The target is the Filamentation induced by cAMP protein Fic-like C-terminal domain-containing protein from Bacteroidales.

Target sequence: MRNQSLQTAQIPPHHYPTTDTVTDTVTDTVADTVKALLEVMGDRIMSRSEIMQELGLKHKTHFLESYLNPAIQLGLIEPTKKPNHPRQKYRQKKSKI

Starting nanobody binder, numbered sequentially along the chain: QVQLVETGGGLVQAGGSLRLSCAASGNTYGLTIMGWYRQAPGKQRELVAAIDILDRTKYADSVQGRFTISRDNAKNAVYLQMNSLTPEDTAVYFCNAERGRPGPGGEPEDYWGQGTQVTVSS

Co-folded model of the target and the binder:
């Protein structure tokens, strides 16, 4: 059952950018990707590869640019080890709400 | 360099409803929490409701069950549906937005709108 054709063009993109956007705001696409990242992480401490696997993403550049780096820049996740650590892991920062 | 503009205030009879809207413009990247505060004459400003990027919410006890906060990420907007209004809800309502981390160059971490008046008559 692996070759399913459920990935049809009829399913609207859930705010993934398909072209360059003209905005640098927290838009639907950035909010949706970051929300998905936070939901798969929960309270766990996870490496980049573990997060990618839970999201089902294959392309590292897309993951970094659309998921991980925005989440870090928004202040929503933080590294748990020293900068540039070869086995860096991340966790959600505690909510202010 | 963020502007917050509130709309939807006005005069309403007790038991009525209003919906407040707040739109953020400018450098809105990094605003991860938006919400509403209110201030009645002679009182301190108090939190009414807040919502974050995960749709987690917080309400003042006095409005729980009557007010609902929501957000539209595409429009950088937050809304407050206010039901079962009483005269004690009369106040200036302020939109607030906060960044998830300190801004570059000493930019403020939070921003405030100018406020919109809500008046609930008996």
């Amino acid at each position: 059952m692996r070759n399913q054709s459920l990935q049809t063009a009829q399913i609207p993109p859930h705010h993934y950018p398909t072209t360059d956007t003209v905005t640098d705001t927290v838009t639907d696409t950035v909010a949706d990707t970051v929300k998905a990242l936070l939901e798969v992480m929960g309270d766990r401490i996870m490496s980049r590869s573990e997060i990618m696997q839970e999201l089902g993403l294959k392309h590292k550049t897309h993951f970094l640019e659309s998921y991980l780096n925005p989440a870090i820049q928004l202040g929503l996740i933080e590294p748990t080890k020293k900068p540039n650590h070869p086995r860096q892991k991340y966790r959600q920062k505690k909510s202010k709400i | 360099q963020v502007q917050l503009v509130e709309t939807g205030g006005g005069l309403v009879q007790a038991g009525g409803s209003l919906r407040l809207s707040c739109a953020a413009s400018g450098n809105t990247y990094g605003l991860t929490i938006m919400g509403w505060y209110r201030q009645a004459p002679g009182k301190q400003r108090e939190l009414v409701a807040a919502i974050d990027i995960l749709d987690r919410t917080k309400y003042a006890d006095s409005v729980q069950g009557r007010f609902t906060i929501s957000r539209d990420n595409a429009k950088n907007a937050v809304y407050l549906q206010m039901n079962s209004l009483t005269p004690e809800d009369t106040a200036v309502y302020f939109c607030n937005a906060e960044r998830g981390r300190p801004g570059p160059g000493g930019e403020p971490e939070d921003y405030w709108g100018q406020g919109t008046q809500v008046t609930v008559s008996s």

The structures and binding effects described here, however plausible, are computed predictions and not measurements.

Compared with the starting design, the first incumbent, does the version with T32F, R56A and R101S have improved binding?

Prediction: No, binding declines sharply. In the incumbent, binder T32 in CDR1 rests against target L74, and binder R56 in CDR2 grazes target Q92, S95 and I97. Binder R101 in CDR3 hydrogen-bonds to the backbone of target I72 and lies along Q73, L74 and G75. The variant cannot be placed reliably, so the loss cannot be traced to one substitution.

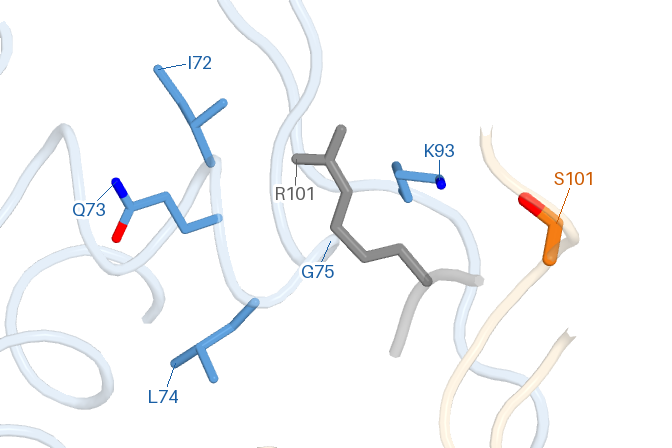
R101S laid onto the incumbent's pose near target I72, Q73, L74 and G75, with the old side chain gray, the new one orange and target residues blue. Throughout, dashed lines are the polar contacts of just the one model drawn; the text counts only contacts that most of the models share.

Does the variant with T32Q and D52E represent an improvement in binding?

Prediction: No, a regression. Binder T32 and D52 sit against the hydrophobic target residues L74 and I97, respectively. Longer polar side chains may fit these spots poorly, though there is no dependable model of the variant complex to confirm it.

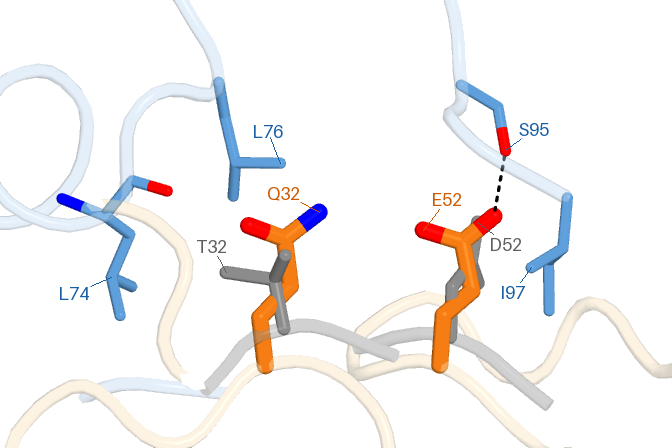
D52E and T32Q with target L74, L76, S95 and I97.

If G30Y and R101Y were the only differences from the incumbent, would binding remain the same?

Prediction: Yes, about the same. Binder G30 only brushes target L74, whereas its tyrosine replacement settles against target Q73. Binder Y101 gives up the arginine's hydrogen bond to target I72 and merely skims that patch. A gain in CDR1 may offset a loss in CDR3, and the incumbent stays.

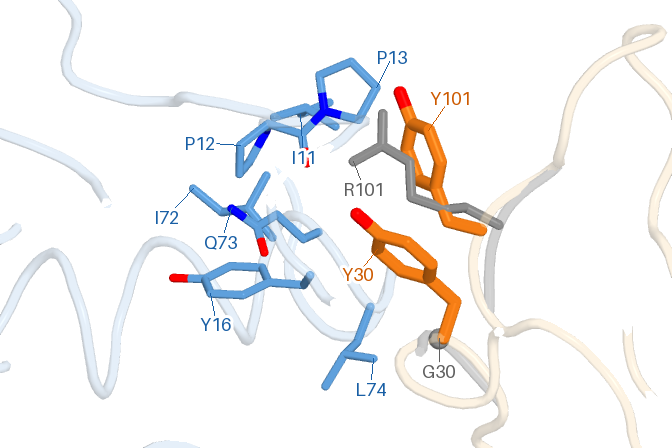
R101Y and G30Y near target I11, I72, Q73 and L74, with the old binder laid onto the new pose.

Is the variant with Y29Q and A50V a stronger or weaker binder than the incumbent?

Prediction: Weaker. Binder Y29 lies against target D24 and L74, while binder A50 just reaches target I97. Losing the aromatic ring could cost packing, or valine could crowd its surroundings, but the variant's placement is too uncertain to tell.

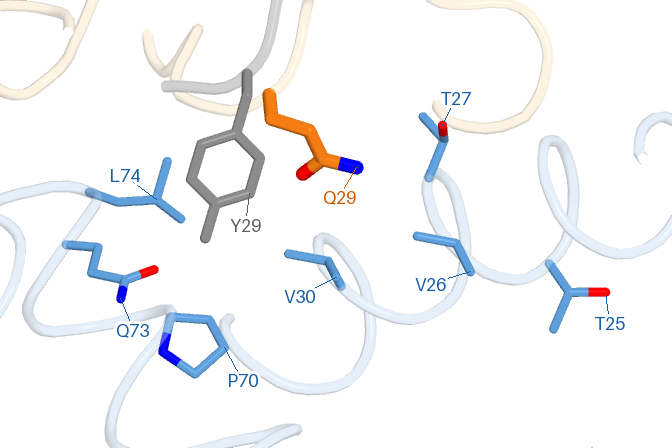
Y29Q with target T25, V26, T27, Q73 and L74.

Are G26Y and L54Q together expected to be affinity-enhancing or affinity-reducing?

Prediction: Expected to be reducing. Binder G26 has no lasting contact, but binder L54 leans on K35 and L38 of a target helix. Glutamine plausibly suits that leucine and the lysine's carbon chain less well, although no reliable pose emerges and G26Y may contribute.

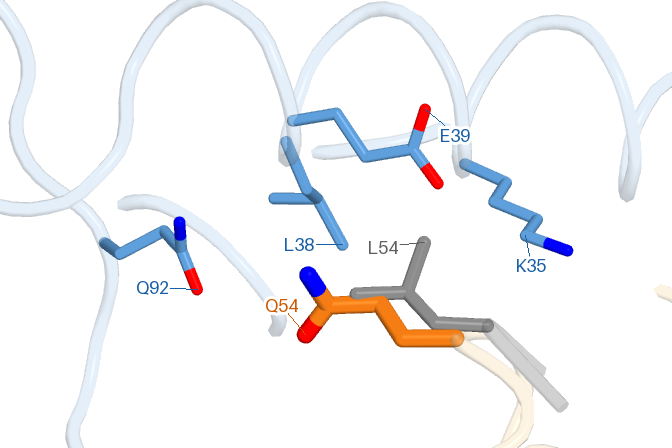
L54Q with target K35, L38 and E39.

Compared with the incumbent, does the version with Y29T and G30M have improved binding?

Prediction: No, binding declines. The binder again loses the ring that meets target D24 and L74, this time along with the flexible glycine beside it. The new contacts are unresolved. Both trials replacing Y29 suggest that it helps in this pose, but neither isolates it.

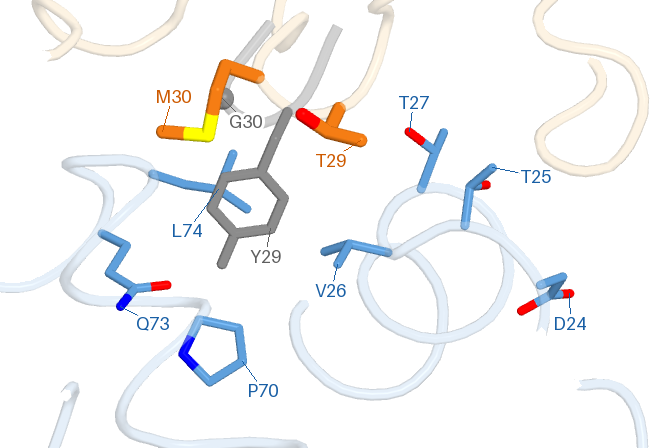
Y29T and G30M with target D24, T25, Q73 and L74.

Does the variant with T28S and R101N represent an improvement in binding?

Prediction: No; binding is neither better nor worse. Binder T28 grazes target T25, and serine grazes both D24 and T25. Binder N101 keeps the hydrogen bond to the target I72 backbone without the arginine's packing, which suggests that a long, positive side chain is dispensable here. Neither substitution is kept.

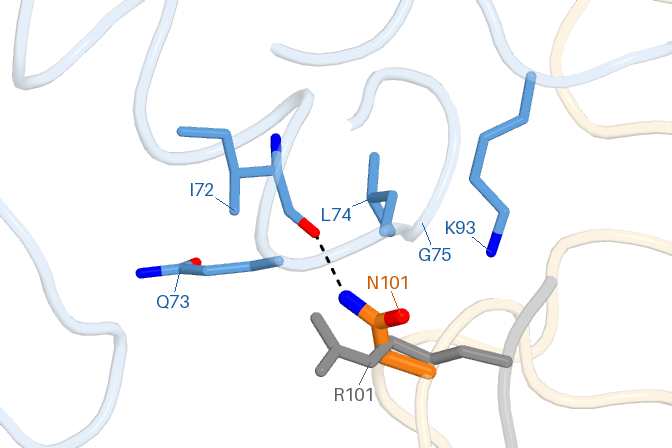
R101N with target I72, Q73, L74 and G75.

If T32I and P104R were the only differences from the incumbent, would binding remain the same?

Prediction: No, it would increase. Binder I32 extends the threonine's contact with target L74 to L76, a natural match for a wholly nonpolar side chain. Binder R104 reaches P79 on a target strand, where proline had no stable contact.

The pose also moves. Binder Y37 and N96 now hydrogen-bond to target K96, and binder K58 to its backbone, while binder R101 loses its bond to target I72 and its contact with G75. Either substitution could drive the change, and both enter the new incumbent.

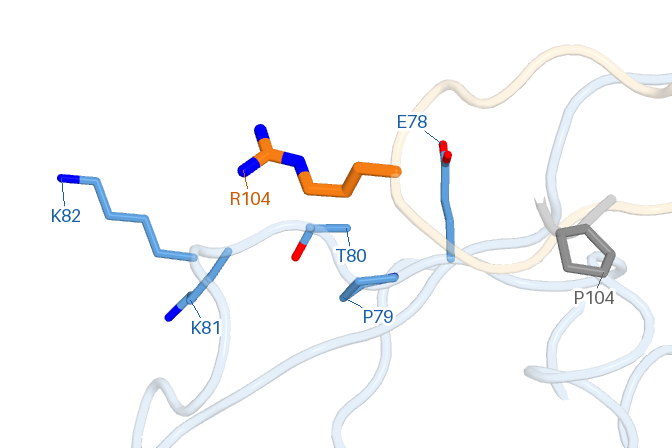
P104R near target E78, P79 and T80, with the old binder laid onto the new pose.

Is the variant with R101Q, R104I and G106A a stronger or weaker binder than the incumbent?

Prediction: Stronger. Binder positions 101 and 106 hydrogen-bond to target K93 through their backbones, and those bonds survive the new side chains. Binder I104 covers target E78 as well as P79. Elsewhere, binder R56 gains a hydrogen bond to target Q92, though binder R71 comes close to the similarly charged target K35. Shedding positive charge near a lysine-rich surface may help, but the credit cannot be divided. All three substitutions carry forward.

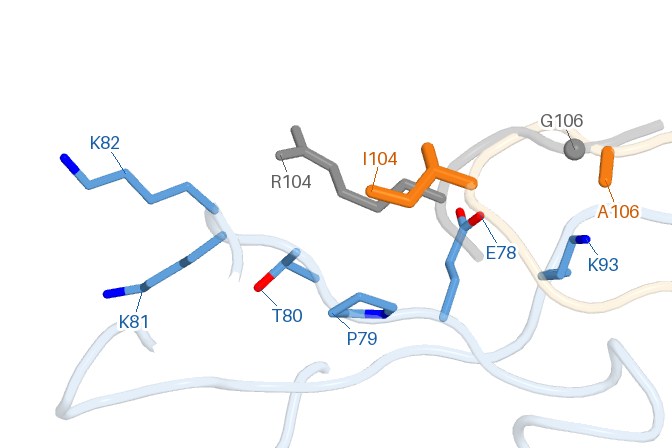
R104I and G106A with target E78, P79 and K93.

Are G30R, D52G and G105I together expected to be affinity-enhancing or affinity-reducing?

Prediction: Expected to be strongly reducing. Binder G30 lightly touches target L74, binder D52 meets target I97, and the backbone of binder G105 hydrogen-bonds to target E78. Removing the aspartate side chain or restricting the CDR3 backbone with isoleucine might be costly, but the variant has no trustworthy pose to show which.

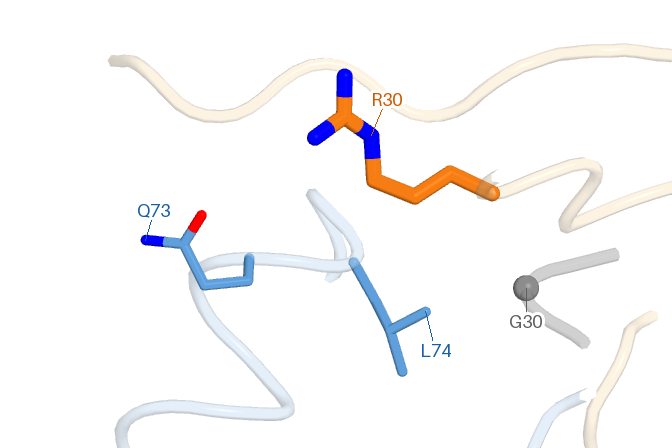
G30R with target Q73 and L74.

Compared with the incumbent, does the version with L54V, K58N and I104R have improved binding?

Prediction: Yes, binding improves. Binder V54 sits against target A31 and K35, where leucine met K35, L38 and E39. Binder N58 preserves the hydrogen bond to the target K96 backbone and the contact with I97, without lysine's charge. Binder R104 trades contact with target E78 for T80, hydrogen-bonding to its backbone while staying on P79.

As the pose adjusts, binder I32 regains contact with target L74, binder A50 leaves target I97, and binder R71 moves away from target K35. The added bond and eased repulsion may explain the gain. This variant becomes the incumbent.

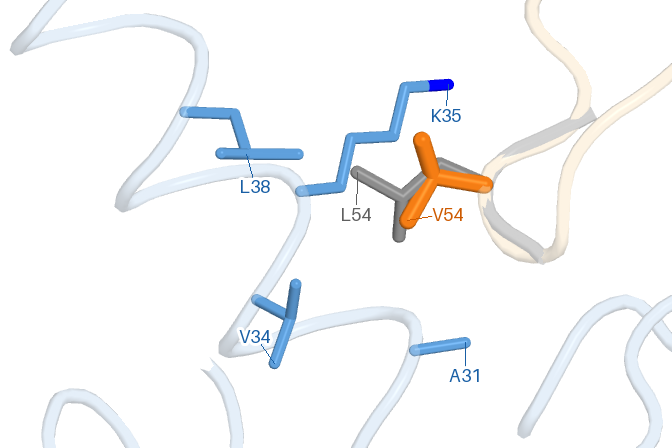
L54V near target A31, K35 and L38, with the old binder laid onto the new pose.

Does the variant with I33F, G103S and G105T represent an improvement in binding?

Prediction: No, a large regression. Binder I33 nestles against target K96 and I97, and the backbones of binder G103 and G105 bond to target K93 and E78, respectively. No clear binding arrangement emerges for the variant. Phenylalanine may be too bulky, or the loop may need backbone angles that glycine adopts most easily.

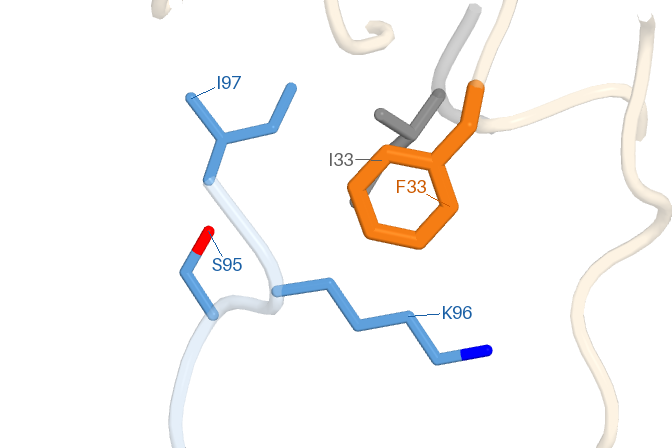
I33F with target S95, K96 and I97.

If L31A, I51V and R104K were the only differences from the incumbent, would binding remain the same?

Prediction: No, it would decrease greatly. Binder positions 31 and 51 have little or no target contact before or after. Binder K104 loses arginine's hold on target P79 and T80 and sits near the positive target R91. The pose changes, and binder I33, A50 and N96 lose their contacts with target K96. Positive charge alone seems insufficient at 104, though trimming the other two side chains could also unsettle the loops.

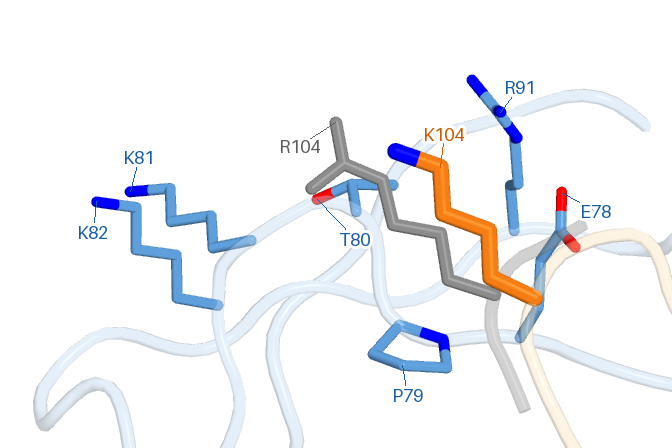
R104K with target P79, T80 and R91.

Is the variant with I33M, R56V and R104P a stronger or weaker binder than the incumbent?

Prediction: Much weaker. Valine cannot reproduce binder R56's hydrogen bond to target Q92, and proline has no donor to replace binder R104's bond to target T80. Methionine also reshapes the side chain facing target K96 and I97. These are possible causes only, since the variant's position on the target is uncertain.

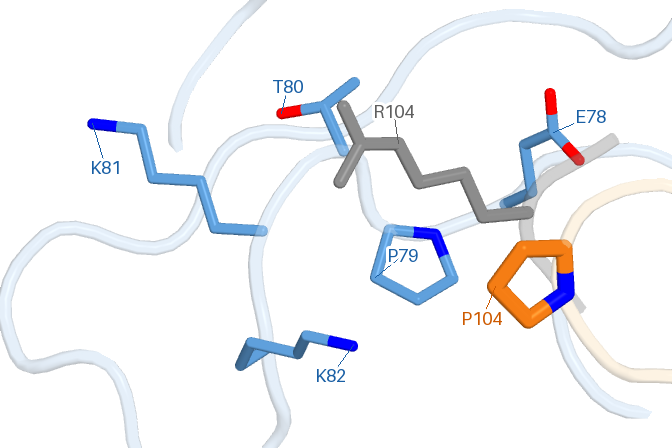
R104P with target E78, P79 and T80.

Are I33L, I53W and R104Q together expected to be affinity-enhancing or affinity-reducing?

Prediction: Expected to be markedly reducing. Binder L33 still meets target K96 and I97, and binder Q104 retains target P79 and the bond to the T80 backbone. Binder W53 exchanges isoleucine's contact with target L76 for V30, A31, V34 and L74. However, binder A50 and N96 disengage from target K96, and binder V54 from target A31. The large ring may push the binder out of position, so broader local contact need not help.

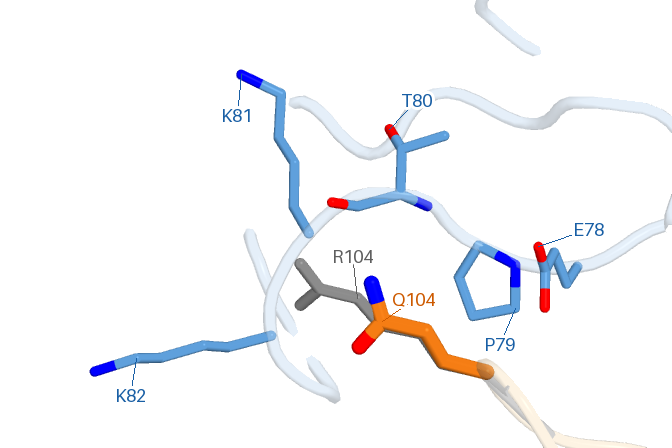
R104Q with target E78, P79 and T80.

Compared with the incumbent, does the version with Y29H and T57Y have improved binding?

Prediction: No, binding declines steeply. By now binder position 29 has no persistent contact as either residue, and position 57 only brushes target I97. Yet the binder moves, separating its Y37 and A50 from target K96 and its V54 from target A31. The contacts at the substituted positions do not explain why.

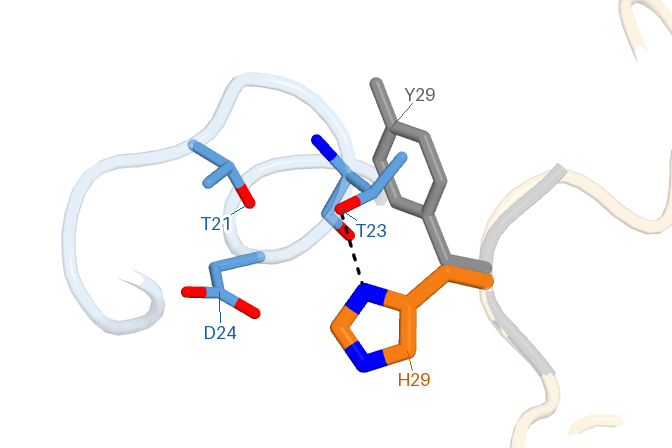
Y29H near target T21, T23 and D24, with the old binder laid onto the new pose.

Does the variant with D52Q, I53L and V54Q represent an improvement in binding?

Prediction: No, a severe regression. In the incumbent, these consecutive CDR2 residues meet target I97, then L76, then A31 and K35. The variant cannot be positioned with confidence. Glutamine at binder position 54 again accompanies a loss, consistent with a nonpolar preference there, although its neighbours change too.

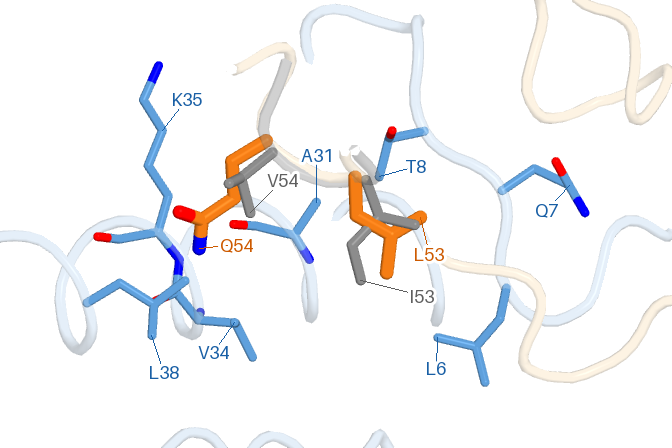
V54Q and I53L laid onto the incumbent's pose near target A31, V34, K35 and L38.

If T28V, I53V and N58D were the only differences from the incumbent, would binding remain the same?

Prediction: No, it would fall substantially. Binder T28 makes no regular contact, binder I53 rests on target L76, and binder N58 bonds to the target K96 backbone. Valine may be too short to reach the leucine, and aspartate lacks asparagine's side-chain hydrogen-bond donor. Without a reliable pose, both explanations remain tentative.

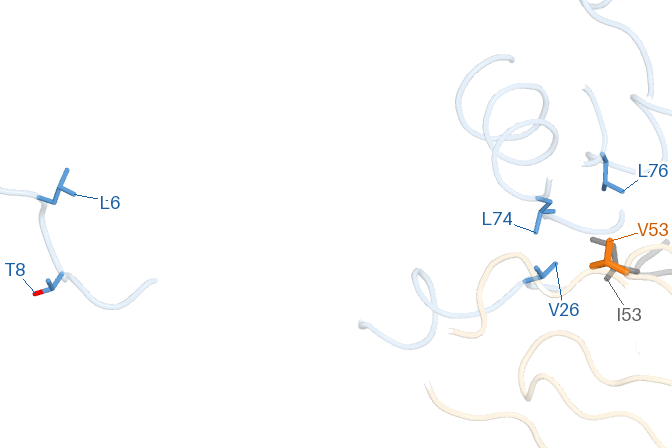
I53V with target V26, L74 and L76.

Is the variant with I32T, V54L and R104I a stronger or weaker binder than the incumbent?

Prediction: Far weaker. In a shifted pose, binder T32 keeps target L76 but loses L74, and binder L54 returns to target K35, L38 and E39 at the expense of A31. Binder I104 holds target P79 but loses T80 and its hydrogen bond. Each of these residues appeared in an earlier incumbent, so the trial probably undoes several gains at once.

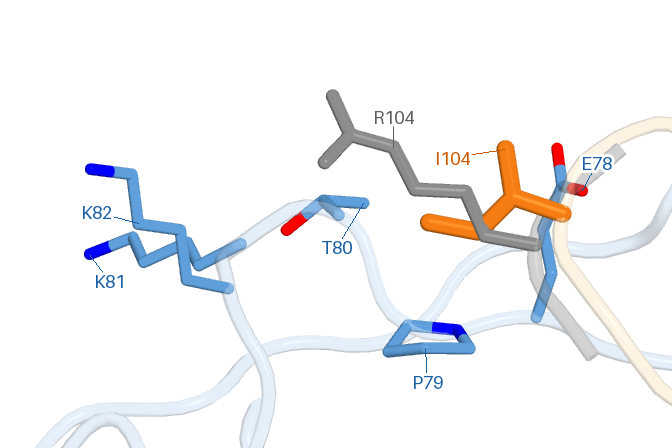
R104I with target E78, P79 and T80.

The best design overall carries T32I, L54V, K58N, R101Q, P104R and G106A. It is predicted to bind far better than the starting design, with moderate confidence in the modelled interface.

Final sequence: QVQLVETGGGLVQAGGSLRLSCAASGNTYGLIIMGWYRQAPGKQRELVAAIDIVDRTNYADSVQGRFTISRDNAKNAVYLQMNSLTPEDTAVYFCNAERGQPGRGAEPEDYWGQGTQVTVSS

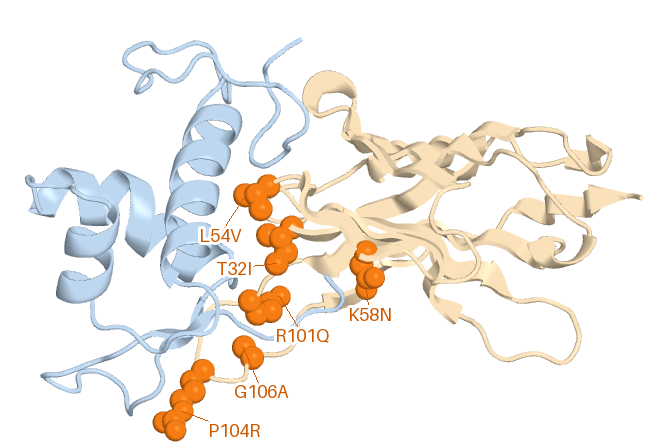
The whole final complex, with the target pale blue, the binder pale orange and side chains that differ from the start as orange spheres.

What does this target want from a binder?

The predictions favor a binder that surrounds the target's terminal K96 and I97. Binder I33 and A50 supply compact nonpolar surfaces, while Y37, N96 and the neutral amide of N58 supply hydrogen bonds and acidic E98 forms a salt bridge with target K96. Binder D52 and R56 flank target I97, with the arginine also bonding to target Q92.

They also favor modest, branched hydrophobic side chains on the neighbouring surface: binder I32 against target L74 and L76, binder I53 against target L76, and binder V54 against target A31 and K35. In CDR3, much of the work falls to the backbone, with binder Q101, G103 and A106 bonding to target K93 and binder G105 to target E78. Arginine is favored at binder position 104 in the final setting, where it spans target P79 and T80, although isoleucine served in an earlier improvement.

The predictions argue against enlarging the binder's glycines at 103 and 105, placing aromatic bulk at 32, 33 or 53, putting glutamine at 32 or 54, or replacing I33, D52 or R56. Changes that loosen the hold on target K96 also tend to accompany large predicted losses. Because every trial combines substitutions, these preferences describe residues that work together, and the effect of each alone remains an inference.